# Minibinder variants against a stress-response A/B barrel domain-containing protein

The target was a stress-response A/B barrel domain-containing protein from Microbotryomycetes.

Target sequence: MSTITHFVAFRYKATTSDAEQHLVGSSFLALQDQCEHPQRGGKYLTVTGGRNNSPEGFAKGFEHAWVVTFASEEDRAYYLDHDPAHLKFKELAGQHIEDLFVFDFEQGVF

Starting binder: NEEMLAGTKAWIKFLERQIEKYEEKYEEAKASGGSSAELSRIARQLEQLRAQLAKDKRLYDELAAQ

A model of the two together, with the target as the first chain:
């Protein structure tokens, strides 16, 4: 079994306020504590993330990004398809985002 | 439950907009002489988005049946 990295970036609608963006950003971070594994119990993922502060100018309008780490494909599948905290978060995100970028990988696998 | 239904519906609408954007991207690339590799990448993206949309629609139907 190998660790899976799940990278997500959001570009927000022009109508989304700074406060709403902050709510989305902090709500994504909160998934680390709110998502619980259905069998083992307890936390099964980590989340780090924040606002783009890259000086290079290649963010392409994406404003927030997060990295989620799973221990397995099974854990990722549960998160994506079944976790009620994640499903509720998608409600909030779907109201505010114009576009998203998602890219998943295993360390060192090209 | 009503909040989860509304949220799932909002996410479905978002996915539908993304599919429309990629459908337009495909047609623009085709019209401008895009390579077969480029067209294939966009088509694969659409296939994945449509599969995700189908999953989320099934979730919506399950929640609505409760």
């Amino acid at each position: 079994m190998s660790t899976i990295t799940h990278f997500v970036a959001f570009r927000y609608k022009a109508t989304t306020s700074d406060a709403e963006q902050h709510l989305v950003g902090s709500s994504f971070l909160a998934l680390q504590d709110q998502c619980e594994h259905p069998q083992r119990g307890g936390k099964y993922l980590t989340v780090t993330g924040g606002r783009n502060n890259s000086p290079e100018g290649f963010a392409k309008g994406f404003e927030h990004a997060w990295v989620v780490t799973f221990a397995s494909e099974e854990d990722r599948a549960y998160y994506l398809d079944h976790d009620p905290a994640h499903l509720k978060f998608k409600e909030l995100a779907g109201q505010h985002i114009e576009d998203l970028f998602v890219f998943d990988f295993e360390q060192g696998v090209f | 439950n009503e909040e989860m239904l509304a949220g799932t519906k909002a996410w479905i609408k978002f996915l539908e907009r993304q599919i429309e954007k990629y459908e337009e991207k495909y047609e623009e690339a085709k019209a401008s002489g895009g390579s077969s590799a480029e067209l294939s990448r966009i088509a694969r993206q659409l296939e994945q988005l449509r599969a995700q949309l189908a999953k989320d629609k099934r979730l919506y139907d399950e929640l609505a049946a409760q």

Every structure and outcome here was computed, and none rests on a binding measurement.

## 1. Positions 3, 10, 14 and 59

This variant changed E to D at position 3, A to V at 10, F to L at 14 and L to I at 59. On the target, the glutamate had paired with K88, the alanine had grazed E91, G94 and Q95, the phenylalanine had covered I97, D99 and L100, and the leucine had met L87.

The set was predicted to be neutral, leaving the starting design as the incumbent. The binder moved, and its D3, L14 and I59 made little contact. New packing of its V10 against target G94 may have helped compensate.

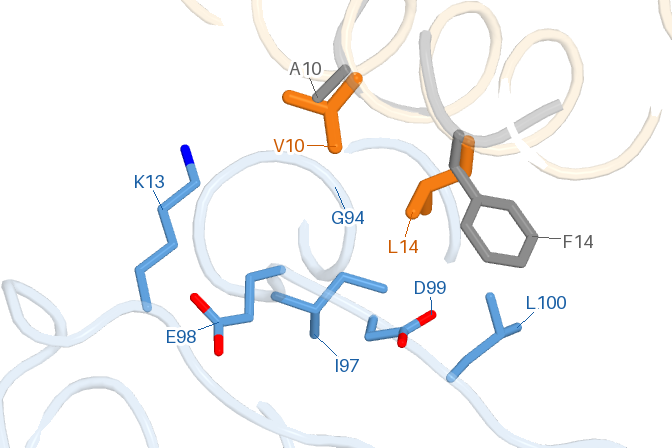
F14L and A10V near target G94 and I97 to L100, with the old binder overlaid on the new pose, old side chains gray, new ones orange and target residues blue. Throughout, dashed lines are the polar contacts of just the one model drawn; the discussion ignores those that don't recur across predictions.

## 2. Positions 3 and 10

E became W at position 3, replacing the partner of target K88, and A became Q at position 10, beside target E91.

The pair was expected to make little difference and was not kept. Binder W3 lay against target P84 and K88, and binder Q10 against E91 and G94, so added packing may have offset the lost salt bridge.

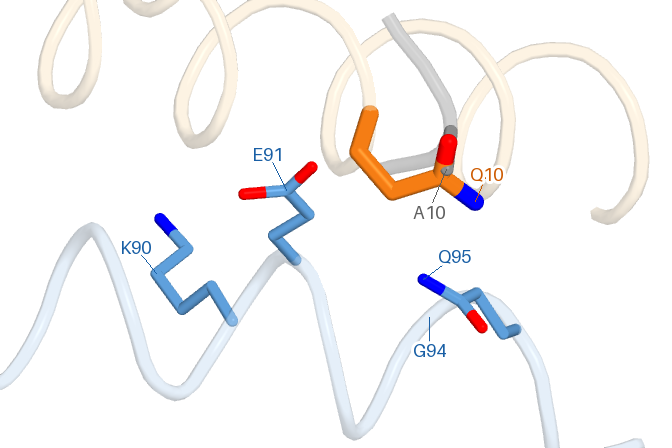
A10Q with target K90, E91, G94 and Q95.

## 3. Positions 14 and 17

The substitutions were F to H at position 14, over target I97, D99 and L100, and R to Y at 17, where the arginine had sat near the like-charged target K13.

By the score, the variant was level with the incumbent, which stayed. Binder H14 retained only target I97, while binder Y17 touched and hydrogen-bonded to target E98. That gain, and relief of the repulsion, plausibly balanced the loss.

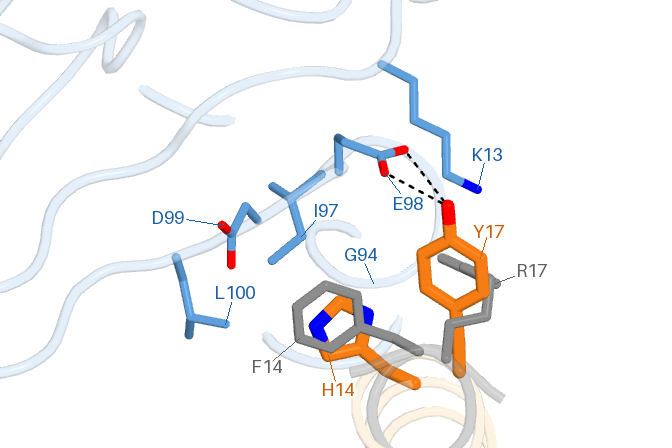
F14H and R17Y with target K13 and I97 to L100.

## 4. Positions 4 and 18

M changed to E at position 4, and Q to L at 18. The methionine had brushed target L87 and E91, and the glutamine had hydrogen-bonded to the backbone of target E98.

Together they were predicted to strengthen binding greatly, and the variant became the incumbent. Binder E4 had no stable partner, and L18 only skimmed target E98 to L100. The backbone of binder A10 and W11 gained hydrogen bonds to target E91, suggesting a reseated helix, but the direct contacts explained little.

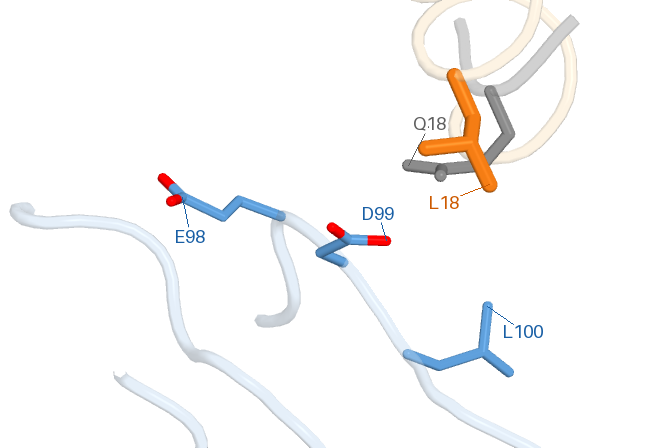
Q18L with target E98, D99 and L100.

## 5. Positions 10 and 14

Next came A to P at position 10 and F to H at 14. The alanine had touched target E91, G94 and Q95, with a backbone hydrogen bond to E91, and the phenylalanine had spanned target I97 to L100.

This combination was predicted to be highly deleterious and was dropped. Binder P10 kept target G94 and Q95, H14 kept I97 and L100, and hydrogen bonds to target E91 disappeared. Proline lacks an amide hydrogen and distorts helices, making it a likely contributor.

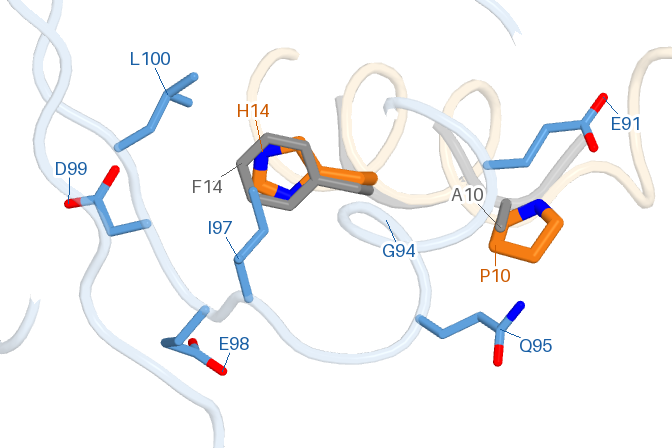
F14H and A10P with target E91, G94, Q95 and I97 to L100.

## 6. Positions 8, 11, 17 and 18

The variant carried T to Y at position 8, W to K at 11, R to D at 17 and L to H at 18. On the target, the threonine had hydrogen-bonded to E91, the tryptophan had rested against K90 and L100, the arginine had neighbored K13, and the leucine had skimmed E98 to L100.

It was inferior by the score and was set aside. In an altered pose, binder Y8 and K11 hydrogen-bonded to the target backbone at D81 and L80 respectively, H18 bonded to target E98 and D99, and D17 had no partner. These polar contacts perhaps could not replace the tryptophan's broad surface.

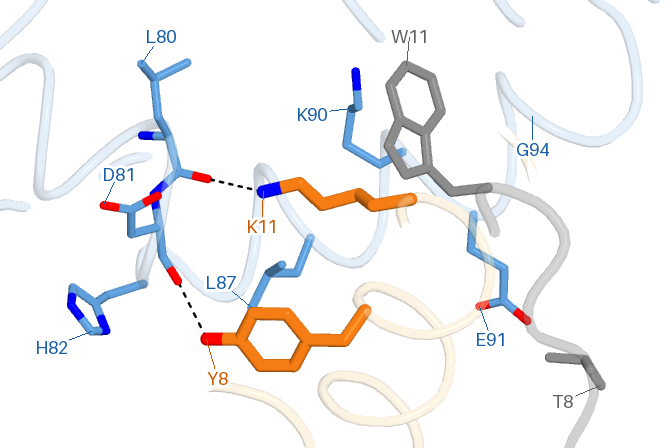
W11K and T8Y with target L80, D81, H82, L87, K90, E91 and G94.

## 7. Positions 11 and 56

W became Y at position 11, which had contacted target K90, E91 and L100. D became W at position 56, which had formed a salt bridge with target K90.

The predictions showed much weaker binding, so the incumbent stood. The binder shifted, with Y11 touching only target K90 and W56 meeting L87 and K90. The smaller ring, the lost charge pair or the added bulk could each have contributed.

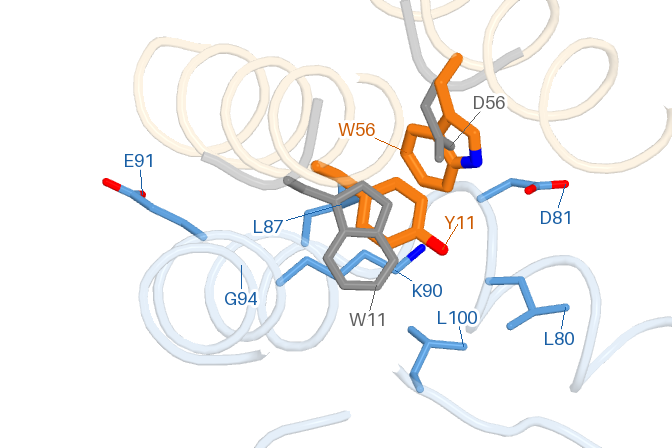
W11Y and D56W with target L80, D81, L87, K90, E91, G94 and L100.

## 8. Positions 8 and 14

T to N at position 8 replaced a hydrogen-bond partner of target E91, and F to V at 14 replaced the ring over target I97 to L100.

The pair was expected to hurt and was not adopted. Binder N8 found no lasting partner, and V14 reached only target G94. Valine was probably too short to cover the strand.

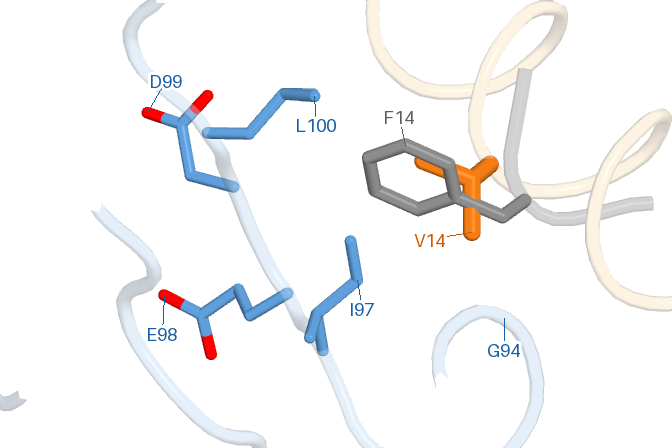
F14V with target G94 and I97 to L100.

## 9. Positions 8 and 59

Here T changed to R at position 8, and L to F at 59. The threonine had bonded to target E91, and the leucine had lightly touched target D81 and L87.

The prediction was that they were harmful, and neither was kept. Binder R8 met target L87 and hydrogen-bonded to the D81 backbone, while F59 lay against target D81 and H82. The contacts gave no clear cause, though two larger side chains may have crowded this region.

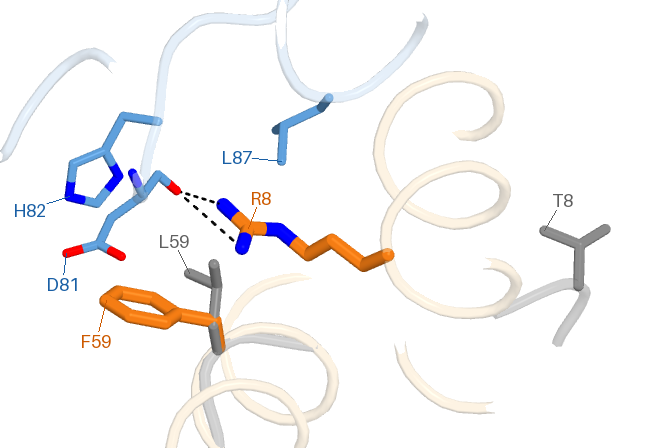
T8R and L59F with target D81, H82 and L87, the old binder overlaid on the new pose.

## 10. Positions 8 and 16

The substitutions were T to V at position 8, the partner of target E91, and E to Q at 16, which had no regular target contact.

This variant was superior by the score and became the incumbent. Binder V8 grazed target L87, and Q16 stayed clear of the target. Binder A10 lost contacts, but E3 paired with target K88 and E4 met P84. A small nonpolar side chain may have let the helix settle differently, although neither substitution was tried alone.

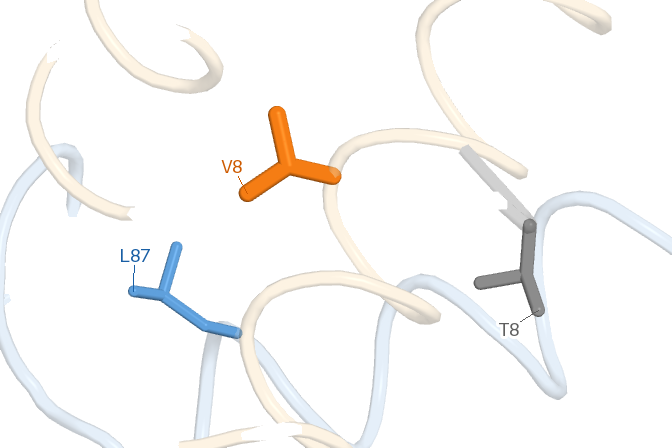
T8V with target L87, the old binder overlaid on the new pose.

## 11. Positions 1, 10, 14 and 21

This variant combined N to H at position 1, A to F at 10, F to L at 14 and K to P at 21. On the target, the asparagine had brushed K88, the alanine had met E91, the phenylalanine had covered G94, I97, D99 and L100, and the lysine had paired with E98 and D99 near R11.

The set was predicted to be very harmful and was discarded. Binder H1 and P21 were unengaged, F10 reached target G94, I97 and E98, and L14 kept only L100. The bulky F10 may have displaced the helix, while proline removed salt bridges and probably strained it.

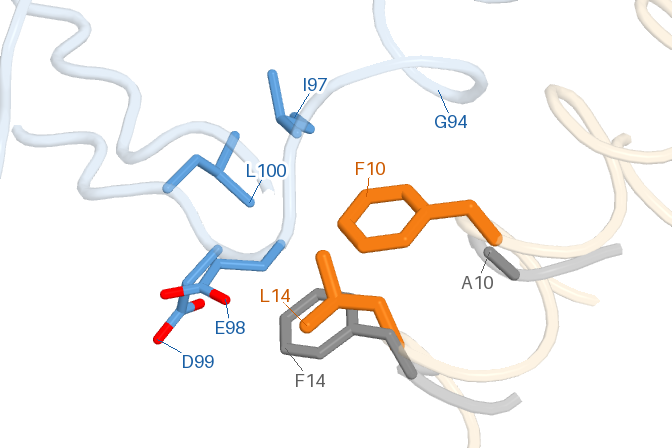
F14L and A10F with target G94 and I97 to L100, the old binder overlaid on the new pose.

## 12. Positions 6, 40, 54 and 59

The changes were A to R at position 6, S to N at 40, A to E at 54 and L to I at 59. Position 6 had grazed target E91 and position 59 had rested against target D81, while the others lay off the interface.

Predicted to be beneficial, all were carried into the new incumbent. Binder R6 lay along target E91 and formed a salt bridge with it, I59 kept target D81, and N40 and E54 remained unengaged. The new charge pair was the likeliest reason, though it was not isolated.

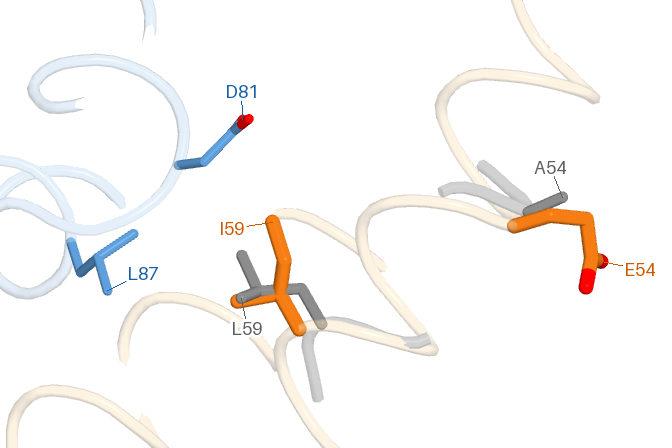
L59I and A54E with target D81 and L87.

## 13. Positions 3 and 14

E became R at position 3, which had paired with target K88. F became Y at position 14, which had covered target G94 and I97 to L100.

The pair was expected to hurt badly and was rejected. The binder could not be placed reliably, so its contacts were unknown. Repulsion from target K88 and a poorly accommodated hydroxyl were both possible causes.

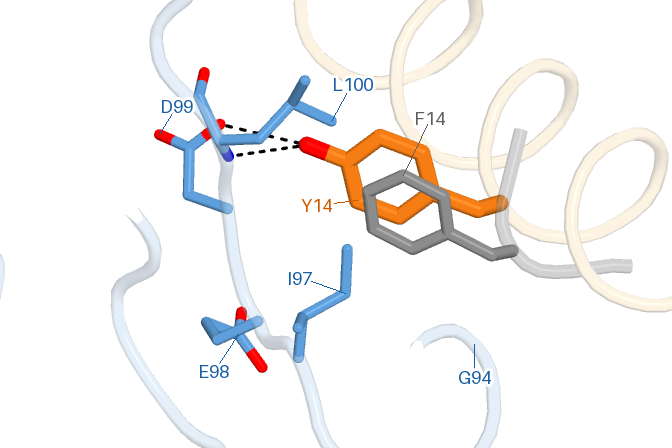
F14Y with target G94 and I97 to L100.

## 14. Positions 10 and 20

A changed to E at position 10, which had touched target E91, and E to A at 20, which had no consistent partner.

The substitutions were predicted to be harmless but brought no gain, so the incumbent remained. Binder E10 contacted target E91, G94 and Q95, and A20 stayed free. A flexible side chain could presumably keep its charge away from target E91.

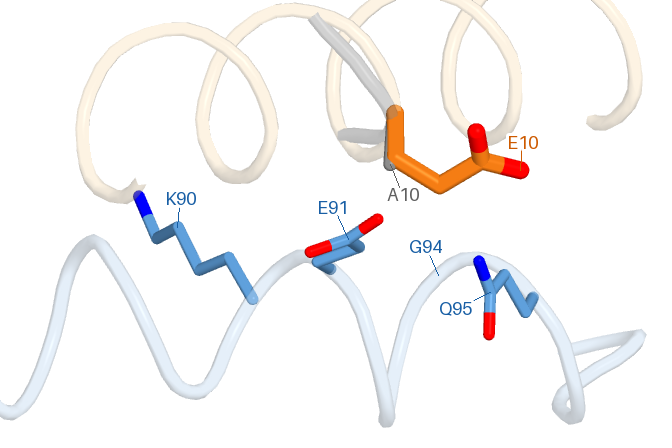
A10E with target K90, E91, G94 and Q95.

## 15. Positions 4 and 24

The variant made E to R at position 4, which had lain against target P84, L87 and K88, and E to K at 24, outside the interface.

These reversals were predicted to weaken binding and were not kept. Binder R4 retained target P84 and L87 but lost K88, and K24 touched nothing consistently. Positive charge near target K88 was a plausible cause.

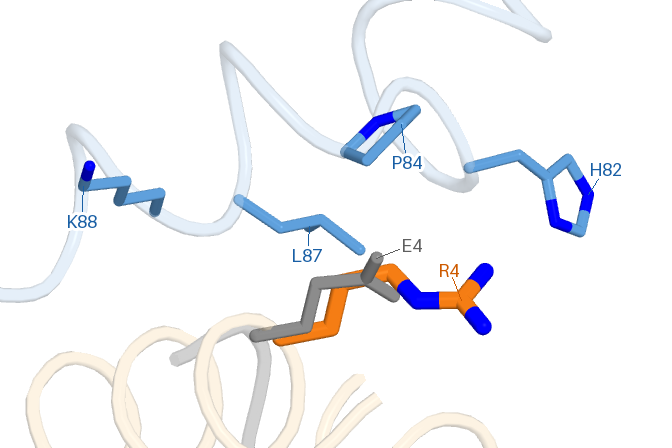
E4R with target H82, P84, L87 and K88.

## 16. Positions 1 and 14

N became D at position 1, which had brushed target K88, and F became M at 14, over target G94 and I97 to L100.

The variant was far inferior by the score and was dropped. Binder D1 had no partner, M14 kept only target I97 and L100, and the repositioned binder lost its salt bridge to target K88. Methionine probably filled the site less well than a flat ring.

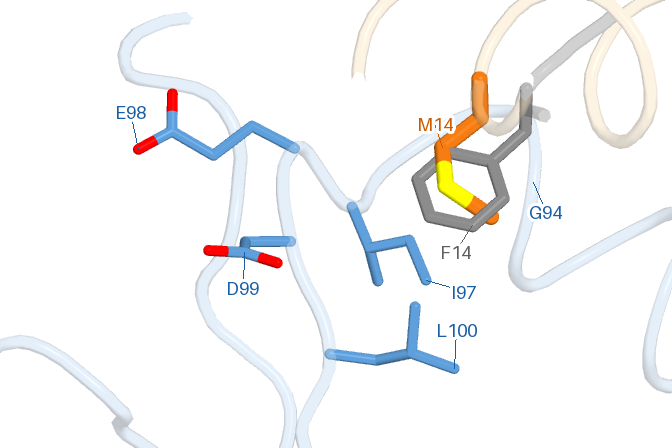
F14M with target G94 and I97 to L100.

## The best design and what the target favored

Variant 12, which included the substitutions of variants 4 and 10, was best overall. It was far superior to the start by the score, and its interface was predicted with confidence.

Final binder: NEEELRGVKAWIKFLQRLIEKYEEKYEEAKASGGSSAELNRIARQLEQLRAQLEKDKRIYDELAAQ

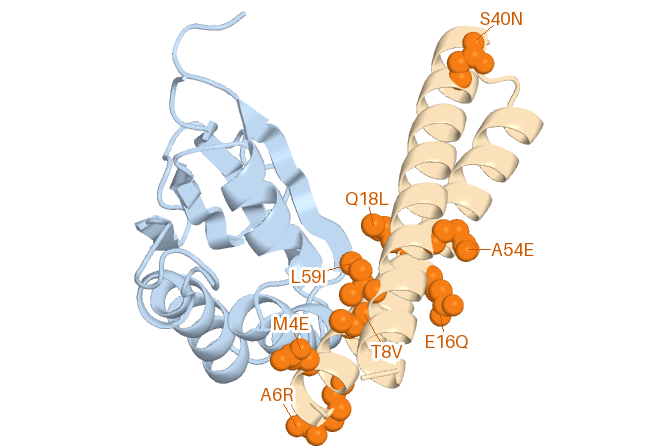
The whole final complex, with the target pale blue, the binder pale orange and side chains that differ from the start as orange spheres.

The predictions favored large aromatic side chains at the center of the binder's first helix: W11 against target K90, A93, G94, I97 and L100, and F14 across G94 and I97 to L100. No variant replacing either improved, although L and H at position 14 were tolerated in early combinations. Smaller aliphatic residues lay around them, with binder V8 against target L87, L18 against D99 and I59 against D81.

At the edges, the predictions favored complementary charges: binder E3 and E4 near target K88, binder R6 with target E91, binder K21 with target D99, and binder K55 with target D81. Binder position 10 accepted A, V, Q or E.

The features to avoid, each seen only alongside other substitutions, were proline in the first helix, arginine at binder position 3 or 4, Y, R or N at position 8, and phenylalanine at position 10.